Q: The target is the DNA primase/polymerase bifunctional N-terminal domain-containing protein from Streptomyces.

Target sequence: MTVSWAPRWMCSYSPEVRTVPAGRWWNAVRVPVALGAPALTALGDATGAVIKDGFGGIMYWLVPPGDGADWRMAGVQVLGAGCHVAVPPLRRTSGPGLYWRVPLSHDRYWTDTARLGAALTSAAQFPAPL

Starting minibinder: SLKKIVYKIFPIIHKIVLKIIKRILKRLGASDKKINKVRSKVSAILMNEFDKTIEKVEEIEKKQ

Modelled complex:
């Protein structure tokens, strides 16, 4: 196995949106914006790259391949082998539509899977009025 | 303006198209992974057409 594709499989040099397979080089954690926005706030500076689909109301986090596959959180879908994600051009960092809500960087594109899980769990359990 | 119209209408079209695709594929017995793959590819096509449309509209509005 070569990793010659690994940086290019996510770095979109193309001026166009491209469909990227998940599973082999990454897993995508797909969540609705209602859950993902509070989770992003909870992660703060600890977050890695995040794709936002502003038309669909969806956010995707990048995590290492194989990670999150056993999660059983309502509304959270982990996209692995056999799945695909529409990925915006690297330079598209604002909406509307599909864009990098948190851009890729050399030293932080993964989000720590345990931290992401904790942030999503906390956001899902946002307190009802007491 | 024409740009504002595109911004309003495209999300509606994008949502409807992806819902119809999901419904049809589910009735045909497609797996969740197949549905995801097809919807992702269609979404990428639609997003690219949106970007091209916005670029053309911006060029038209700048010529004034």
């Amino acid at each position: 196995m070569t990793v010659s594709w690994a940086p290019r499989w996510m770095c979109s040099y193309s001026p166009e949106v491209r469909t990227v397979p998940a599973g082999r080089w990454w897993n995508a954690v797909r969540v609705p914006v209602a859950l993902g926005a509070p989770a992003l706030t909870a992660l703060g500076d600890a977050t890695g790259a995040v794709i936002k689909d502003g038309f669909g109301g969806i956010m995707y986090w990048l995590v290492p391949p194989g990670d999150g596959a056993d999660w059983r959180m309502a509304g959270v879908q982990v996209l692995g082998a056999g799945c695909h994600v529409a990925v915006p051009p690297l330079r598209r960092t604002s909406g509307p539509g599909l864009y990098w809500r948190v851009p890729l960087s050399h030293d932080r594109y993964w989000t720590d899977t345990a931290r992401l899980g904790a942030a999503l769990t906390s956001a899902a359990q946002f307190p009802a009025p007491l | 303006s024409l740009k504002k119209i595109v911004y309003k209408i495209f999300p509606i079209i994008h949502k409807i198209v992806l819902k119809i695709i999901k419904r049809i594929l589910k009735r045909l017995g497609a797996s969740d992974k197949k549905i995801n793959k097809v919807r992702s590819k269609v979404s990428a096509i639609l997003m690219n057409e949106f970007d091209k449309t916005i670029e053309k509209v911006e060029e038209i509005e700048k010529k004034q």

A: All structures and binding effects here are computed estimates, which only experiments could confirm.

Q: The first step is Y7D, in the binder's first helix. The starting design has no reliable placement, so Y7's contacts are unknown. Should this mutation be avoided?

A: No, it boosts predicted binding and becomes the baseline, the best design so far. D7 only grazes target P96, which does little to explain the gain.

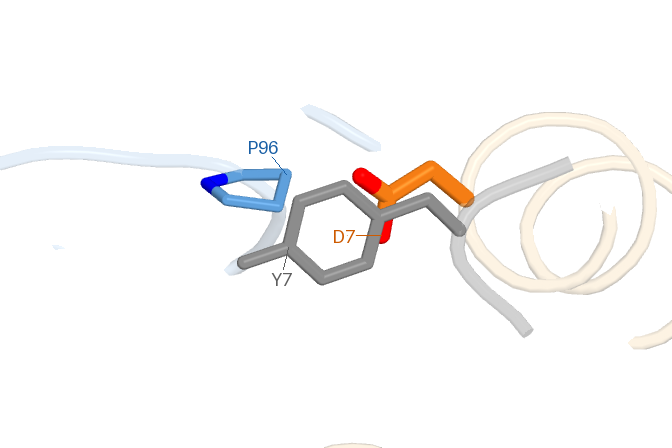
Y7D beside target P96, with the old side chain gray, the new one orange and target residues blue. The close-ups each come from a single predicted structure, whose polar contacts are dashed; only those that persist from model to model count as bonds in the text.

Q: Binder N48, in the second helix, rests against target E16 and V17 and hydrogen-bonds to V17's backbone. Is N48L enhancing, neutral or detrimental?

A: Strongly detrimental in the prediction, and it is dropped. The binder no longer docks convincingly. Leucine is about asparagine's size but cannot make that hydrogen bond, which probably anchors the helix.

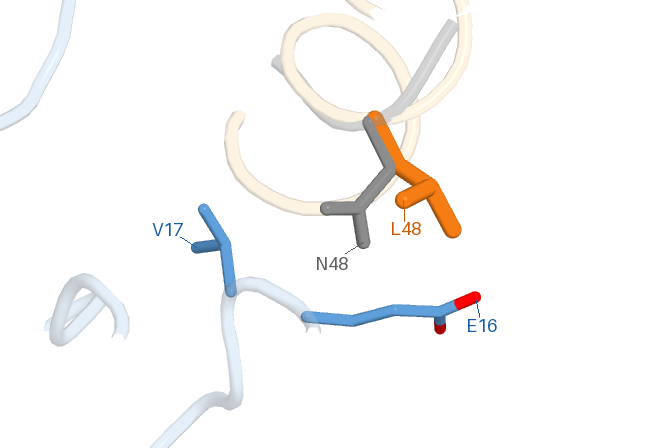
N48L laid onto the baseline's pose, near target E16 and V17.

Q: Binder F10 contacts target F55, binder A44 contacts target V17, and binder D51 forms a salt bridge with target R92. Would a variant with F10Y, A44Q and D51V be preferred?

A: No, the baseline is predicted to bind far better and stays. The variant finds no dependable position. Losing the salt bridge or crowding target V17 could be responsible, but the mutations cannot be judged separately.

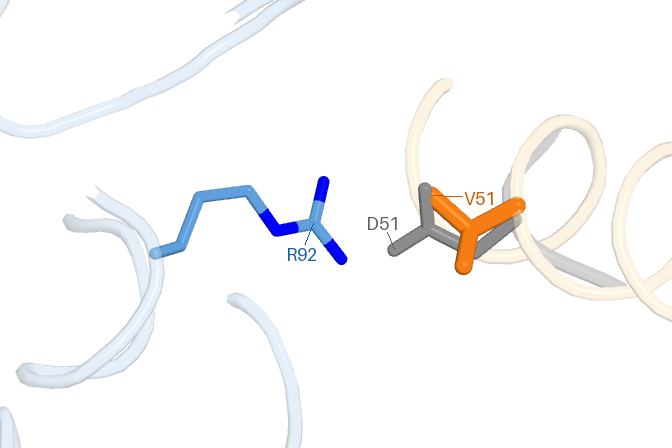
D51V laid onto the baseline's pose, near target R92.

Q: Binder K4, in the first helix, has no lasting contact with the target. Will the target be bound less tightly after K4N?

A: No, about equally tightly in the model, so K4 stays. Asparagine also makes no consistent contact, suggesting this position lies outside the interface.

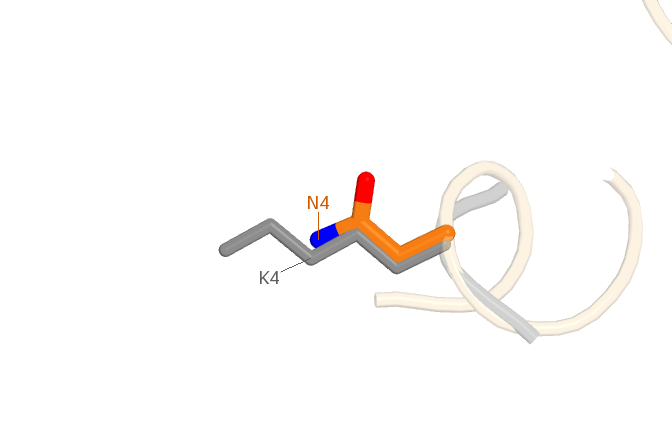
K4N, with no target residue close enough to draw.

Q: Binder S40, in the second helix, touches target H84 and hydrogen-bonds to its backbone. Is the S40A variant a poorer binder?

A: No, it is predicted to be better and becomes the baseline. A40 gives up the hydrogen bond but nestles against target H84 and V85. A small, nonpolar, helix-favoring residue probably suits this close approach to the target's strand.

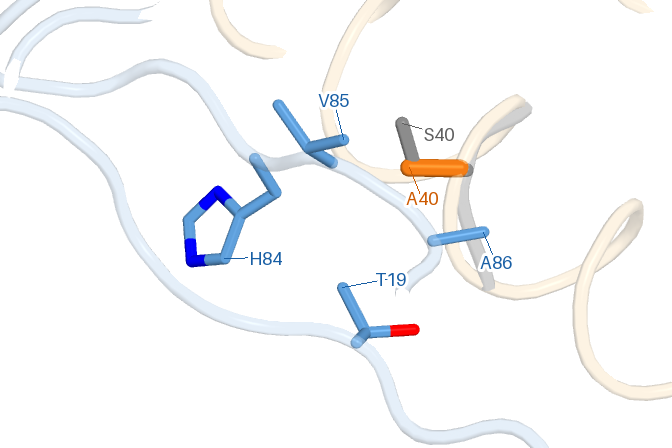
S40A among target T19, H84, V85 and A86.

Q: Binder K33 hydrogen-bonds to the backbone of target A81 and lies against target G82. Quick check on K33R: gain, loss or wash?

A: A predicted loss, so lysine stays. R33 still touches target G82, but the hydrogen bond disappears. The charge is unchanged, so arginine's broader tip may simply fit this loop less well.

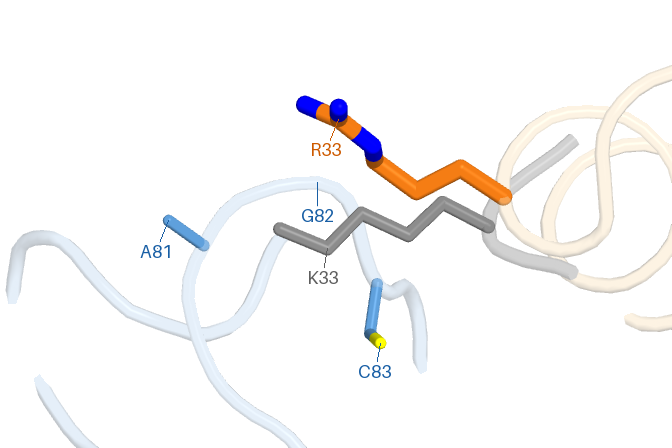
K33R beside target A81, G82 and C83.

Q: Binder A40 sits against target H84 and V85. Should A40E be avoided?

A: Yes, predicted binding drops sharply, and alanine stays. No convincing complex forms. Glutamate likely forces bulk and charge into a space that accommodates serine or alanine.

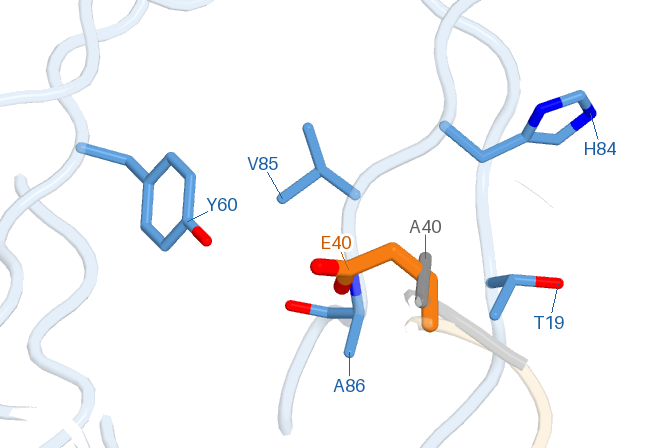
A40E among target T19, Y60, H84, V85 and A86.

Q: Binder D7 just brushes target P96. How would you classify the reversal D7Y?

A: Neutral in the prediction, so D7 remains. Y7 leans on target P96, while binder H14 loses touch with target F55. Aspartate's earlier advantage apparently depends on the surrounding sequence, which now includes A40.

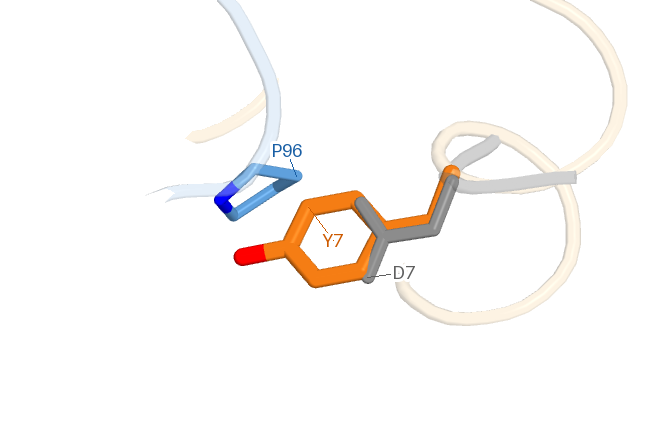
D7Y beside target P96.

Q: Binder P11, in the first helix, lies against target F55. Would the P11K variant be preferred?

A: Yes, it is expected to bind better and is carried forward. K11 keeps that contact, while binder D7 settles onto target P96 and binder M47 onto target G97. Proline disrupts helical backbone hydrogen bonding, so replacing it may steady the helix.

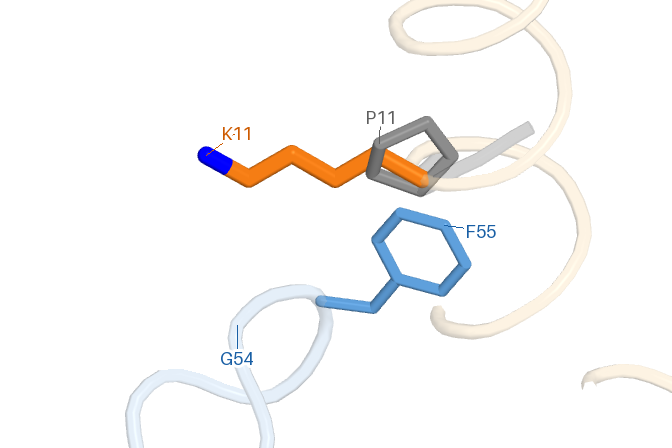
P11K beside target G54 and F55.

Q: Binder M47, in the second helix, fits among target V17, F55, G97 and L98. Will the target be bound less tightly after M47W?

A: Yes, less tightly by prediction, so methionine stays. W47 touches the same residues, and binder A40 gains a backbone hydrogen bond to target T19. However, binder H14 leaves target F55, and binder D7 and F50 leave target P96. The large ring probably pushes its neighbors away.

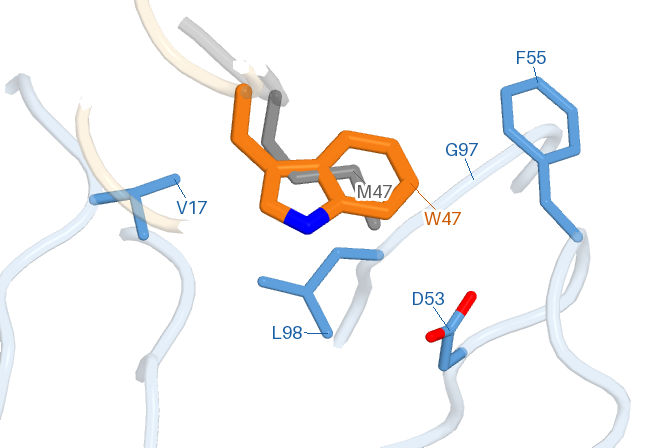
M47W among target V17, D53, F55, G97 and L98.

Q: Binder H14 touches target F55, binder M47 fills that largely nonpolar patch, and binder F50 touches target F55 and P96. Is a variant with H14S, M47V and F50L a poorer binder?

A: Yes, poorer in the model, and it is discarded. S14 still touches target F55, and V47 adds target R92. Binder L50, F10 and K11 lose target F55, although binder K15 and L18 pick it up. Shrinking these side chains together may shift the grip on that ring, but no single mutation can be blamed.

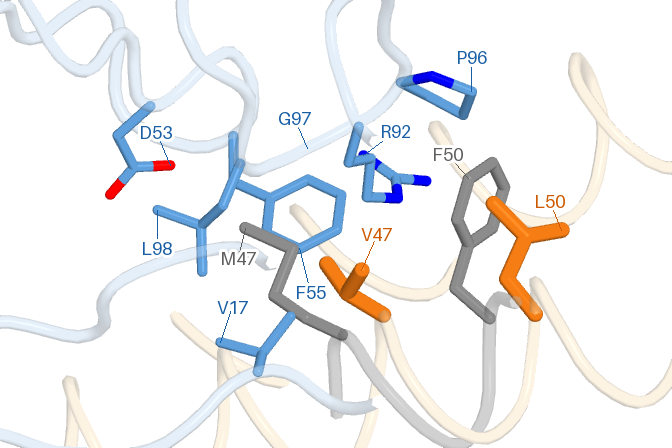
M47V and F50L near target V17, F55, R92, P96, G97 and L98.

Q: Binder H14 rests on target F55. Is H14Y alone a gain, a loss or a wash?

A: A predicted gain, giving a new baseline. Y14 spreads across target D53, F55 and G56 and hydrogen-bonds to D53, while binder R39 gains a salt bridge to that same aspartate. Tyrosine's longer reach plausibly lets it combine packing with a polar contact.

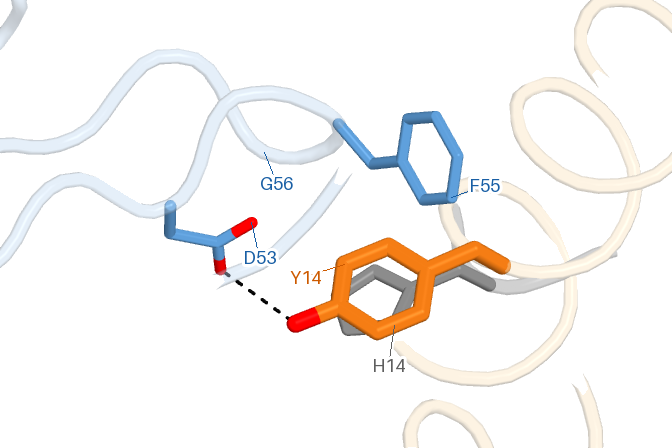
H14Y beside target D53, F55 and G56.

Q: Binder Y14 holds those contacts, binder K15 skims target F55, and binder F50 touches target F55 and P96. Should the combination Y14N, K15Q and F50Y be avoided?

A: Not necessarily; it is predicted to be neutral, so the baseline stands. N14 touches only target F55, and binder R39 loses its salt bridge. Meanwhile Q15 hydrogen-bonds to the backbone of target F55, and Y50 keeps phenylalanine's contacts. Gains and losses may cancel.

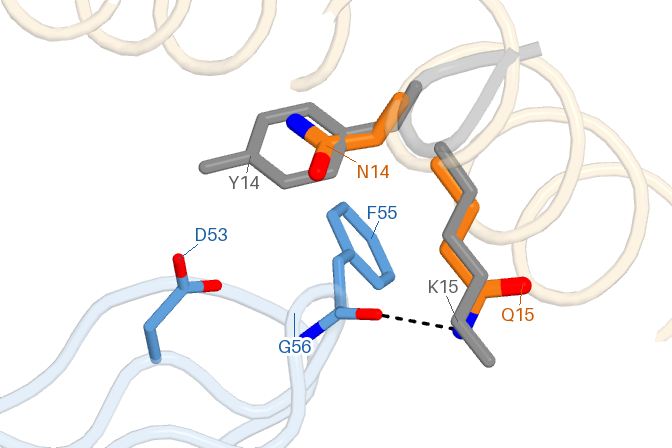
Y14N and K15Q near target D53, F55 and G56.

Q: Binder K41, in the second helix, lies against target T19. Is K41H enhancing, neutral or detrimental?

A: Neutral as computed, and it is not kept. H41 adds a hydrogen bond to target T19, but binder R39's salt bridge to target D53 disappears, possibly offsetting it.

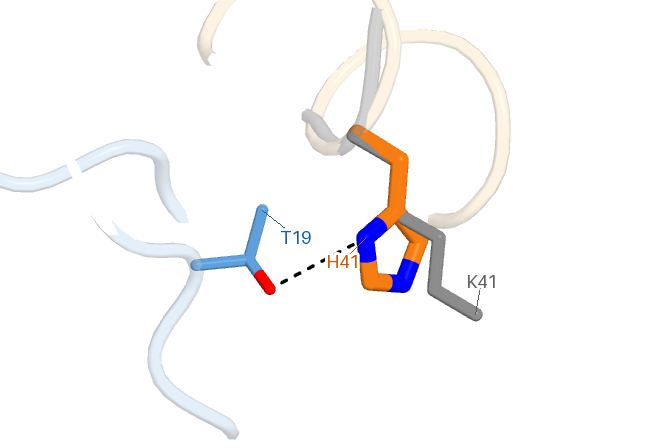
K41H beside target T19.

Q: Binder N36 touches target C83 and hydrogen-bonds to the backbone of target H84. Would the N36F variant be preferred?

A: No, the baseline is predicted to bind better and remains. F36 reaches target R30, Q77, L79 and C83, but the hydrogen bond goes, as does binder R39's salt bridge. Broader packing apparently cannot replace a well-placed amide.

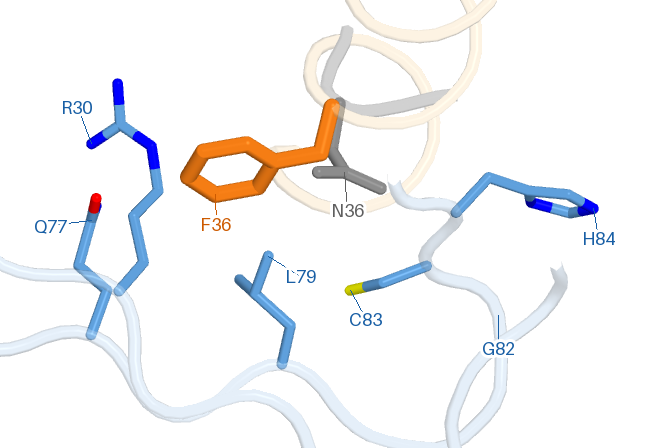
N36F among target R30, Q77, L79, G82, C83 and H84.

Q: Binder M47 still contacts target V17, F55, G97 and L98. Will the target be bound less tightly after M47L?

A: No, predicted binding is about equal, and M47 stays. L47 keeps all but target G97. Binder D7 regains target P96, and binder R39's salt bridge is again absent. The patch seems to accept a similarly sized hydrophobic side chain.

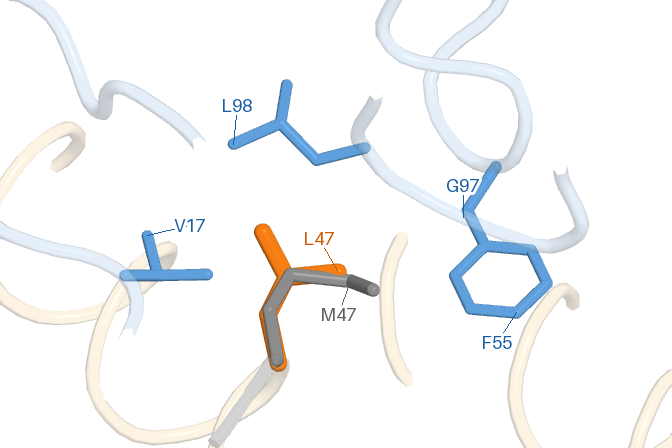
M47L among target V17, F55, G97 and L98.

Q: Binder K15 skims target F55, binder K37 touches target H84, and binder I54 has no regular contact. Is a variant with K15R, K37S and I54E a poorer binder?

A: No, it is predicted to be better and becomes the baseline. R15 lies along target F55 and hydrogen-bonds to its backbone. S37 hydrogen-bonds to target H84 and the backbone of target G82, while E54 stays clear. The new bonds may explain the gain, though no mutation can be credited alone.

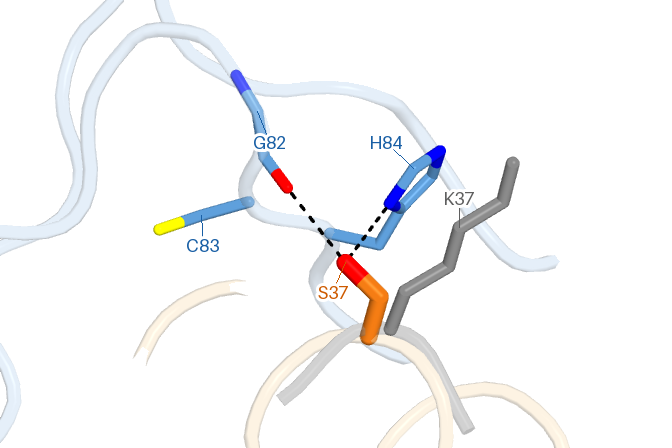
K37S beside target G82, C83 and H84.

Q: In this baseline, binder K41 still touches target T19. Is K41H now a gain, a loss or a wash?

A: A wash in the prediction, so K41 remains. H41 hydrogen-bonds to target T19 and also touches target H84. These added contacts bring no clear benefit, suggesting either residue serves here.

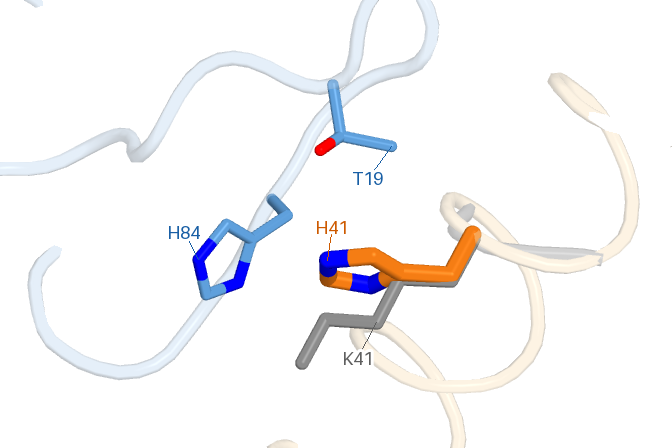
K41H beside target T19 and H84.

Q: Which design is best overall?

A: The one carrying Y7D, P11K, H14Y, K15R, K37S, S40A and I54E. It has a confidently modelled interface and is predicted to bind far better than the start.

Final sequence: SLKKIVDKIFKIIYRIVLKIIKRILKRLGASDKKINSVRAKVSAILMNEFDKTEEKVEEIEKKQ

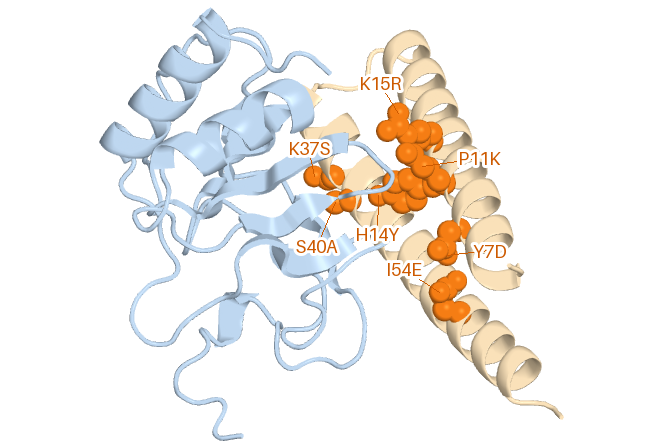
The final complex, with the target pale blue, the binder pale orange and side chains that differ from the start as orange spheres.

Q: What does this target want from a binder?

A: The predictions favor surrounding target F55 with binder F10, K11, Y14, R15, M47 and F50. Binder position 47 suits a medium hydrophobic residue, and position 14 a tyrosine that also reaches target D53.

Along the second helix, they favor polar side chains that bond to the target's backbone: binder K33 to target A81, binder N36 to target H84 and binder N48 to target V17. Binder S37 bonding to target G82 fits that pattern, though it is never tested alone. Binder position 40 does best with alanine. Binder D51 and R39 pair with target R92 and D53, but D51's contribution is not isolated, and R39's bridge can go at little predicted cost.

On these predictions, avoid proline at binder position 11, arginine at 33, glutamate at 40, tryptophan at 47, and hydrophobic replacements for the asparagines at 36 and 48.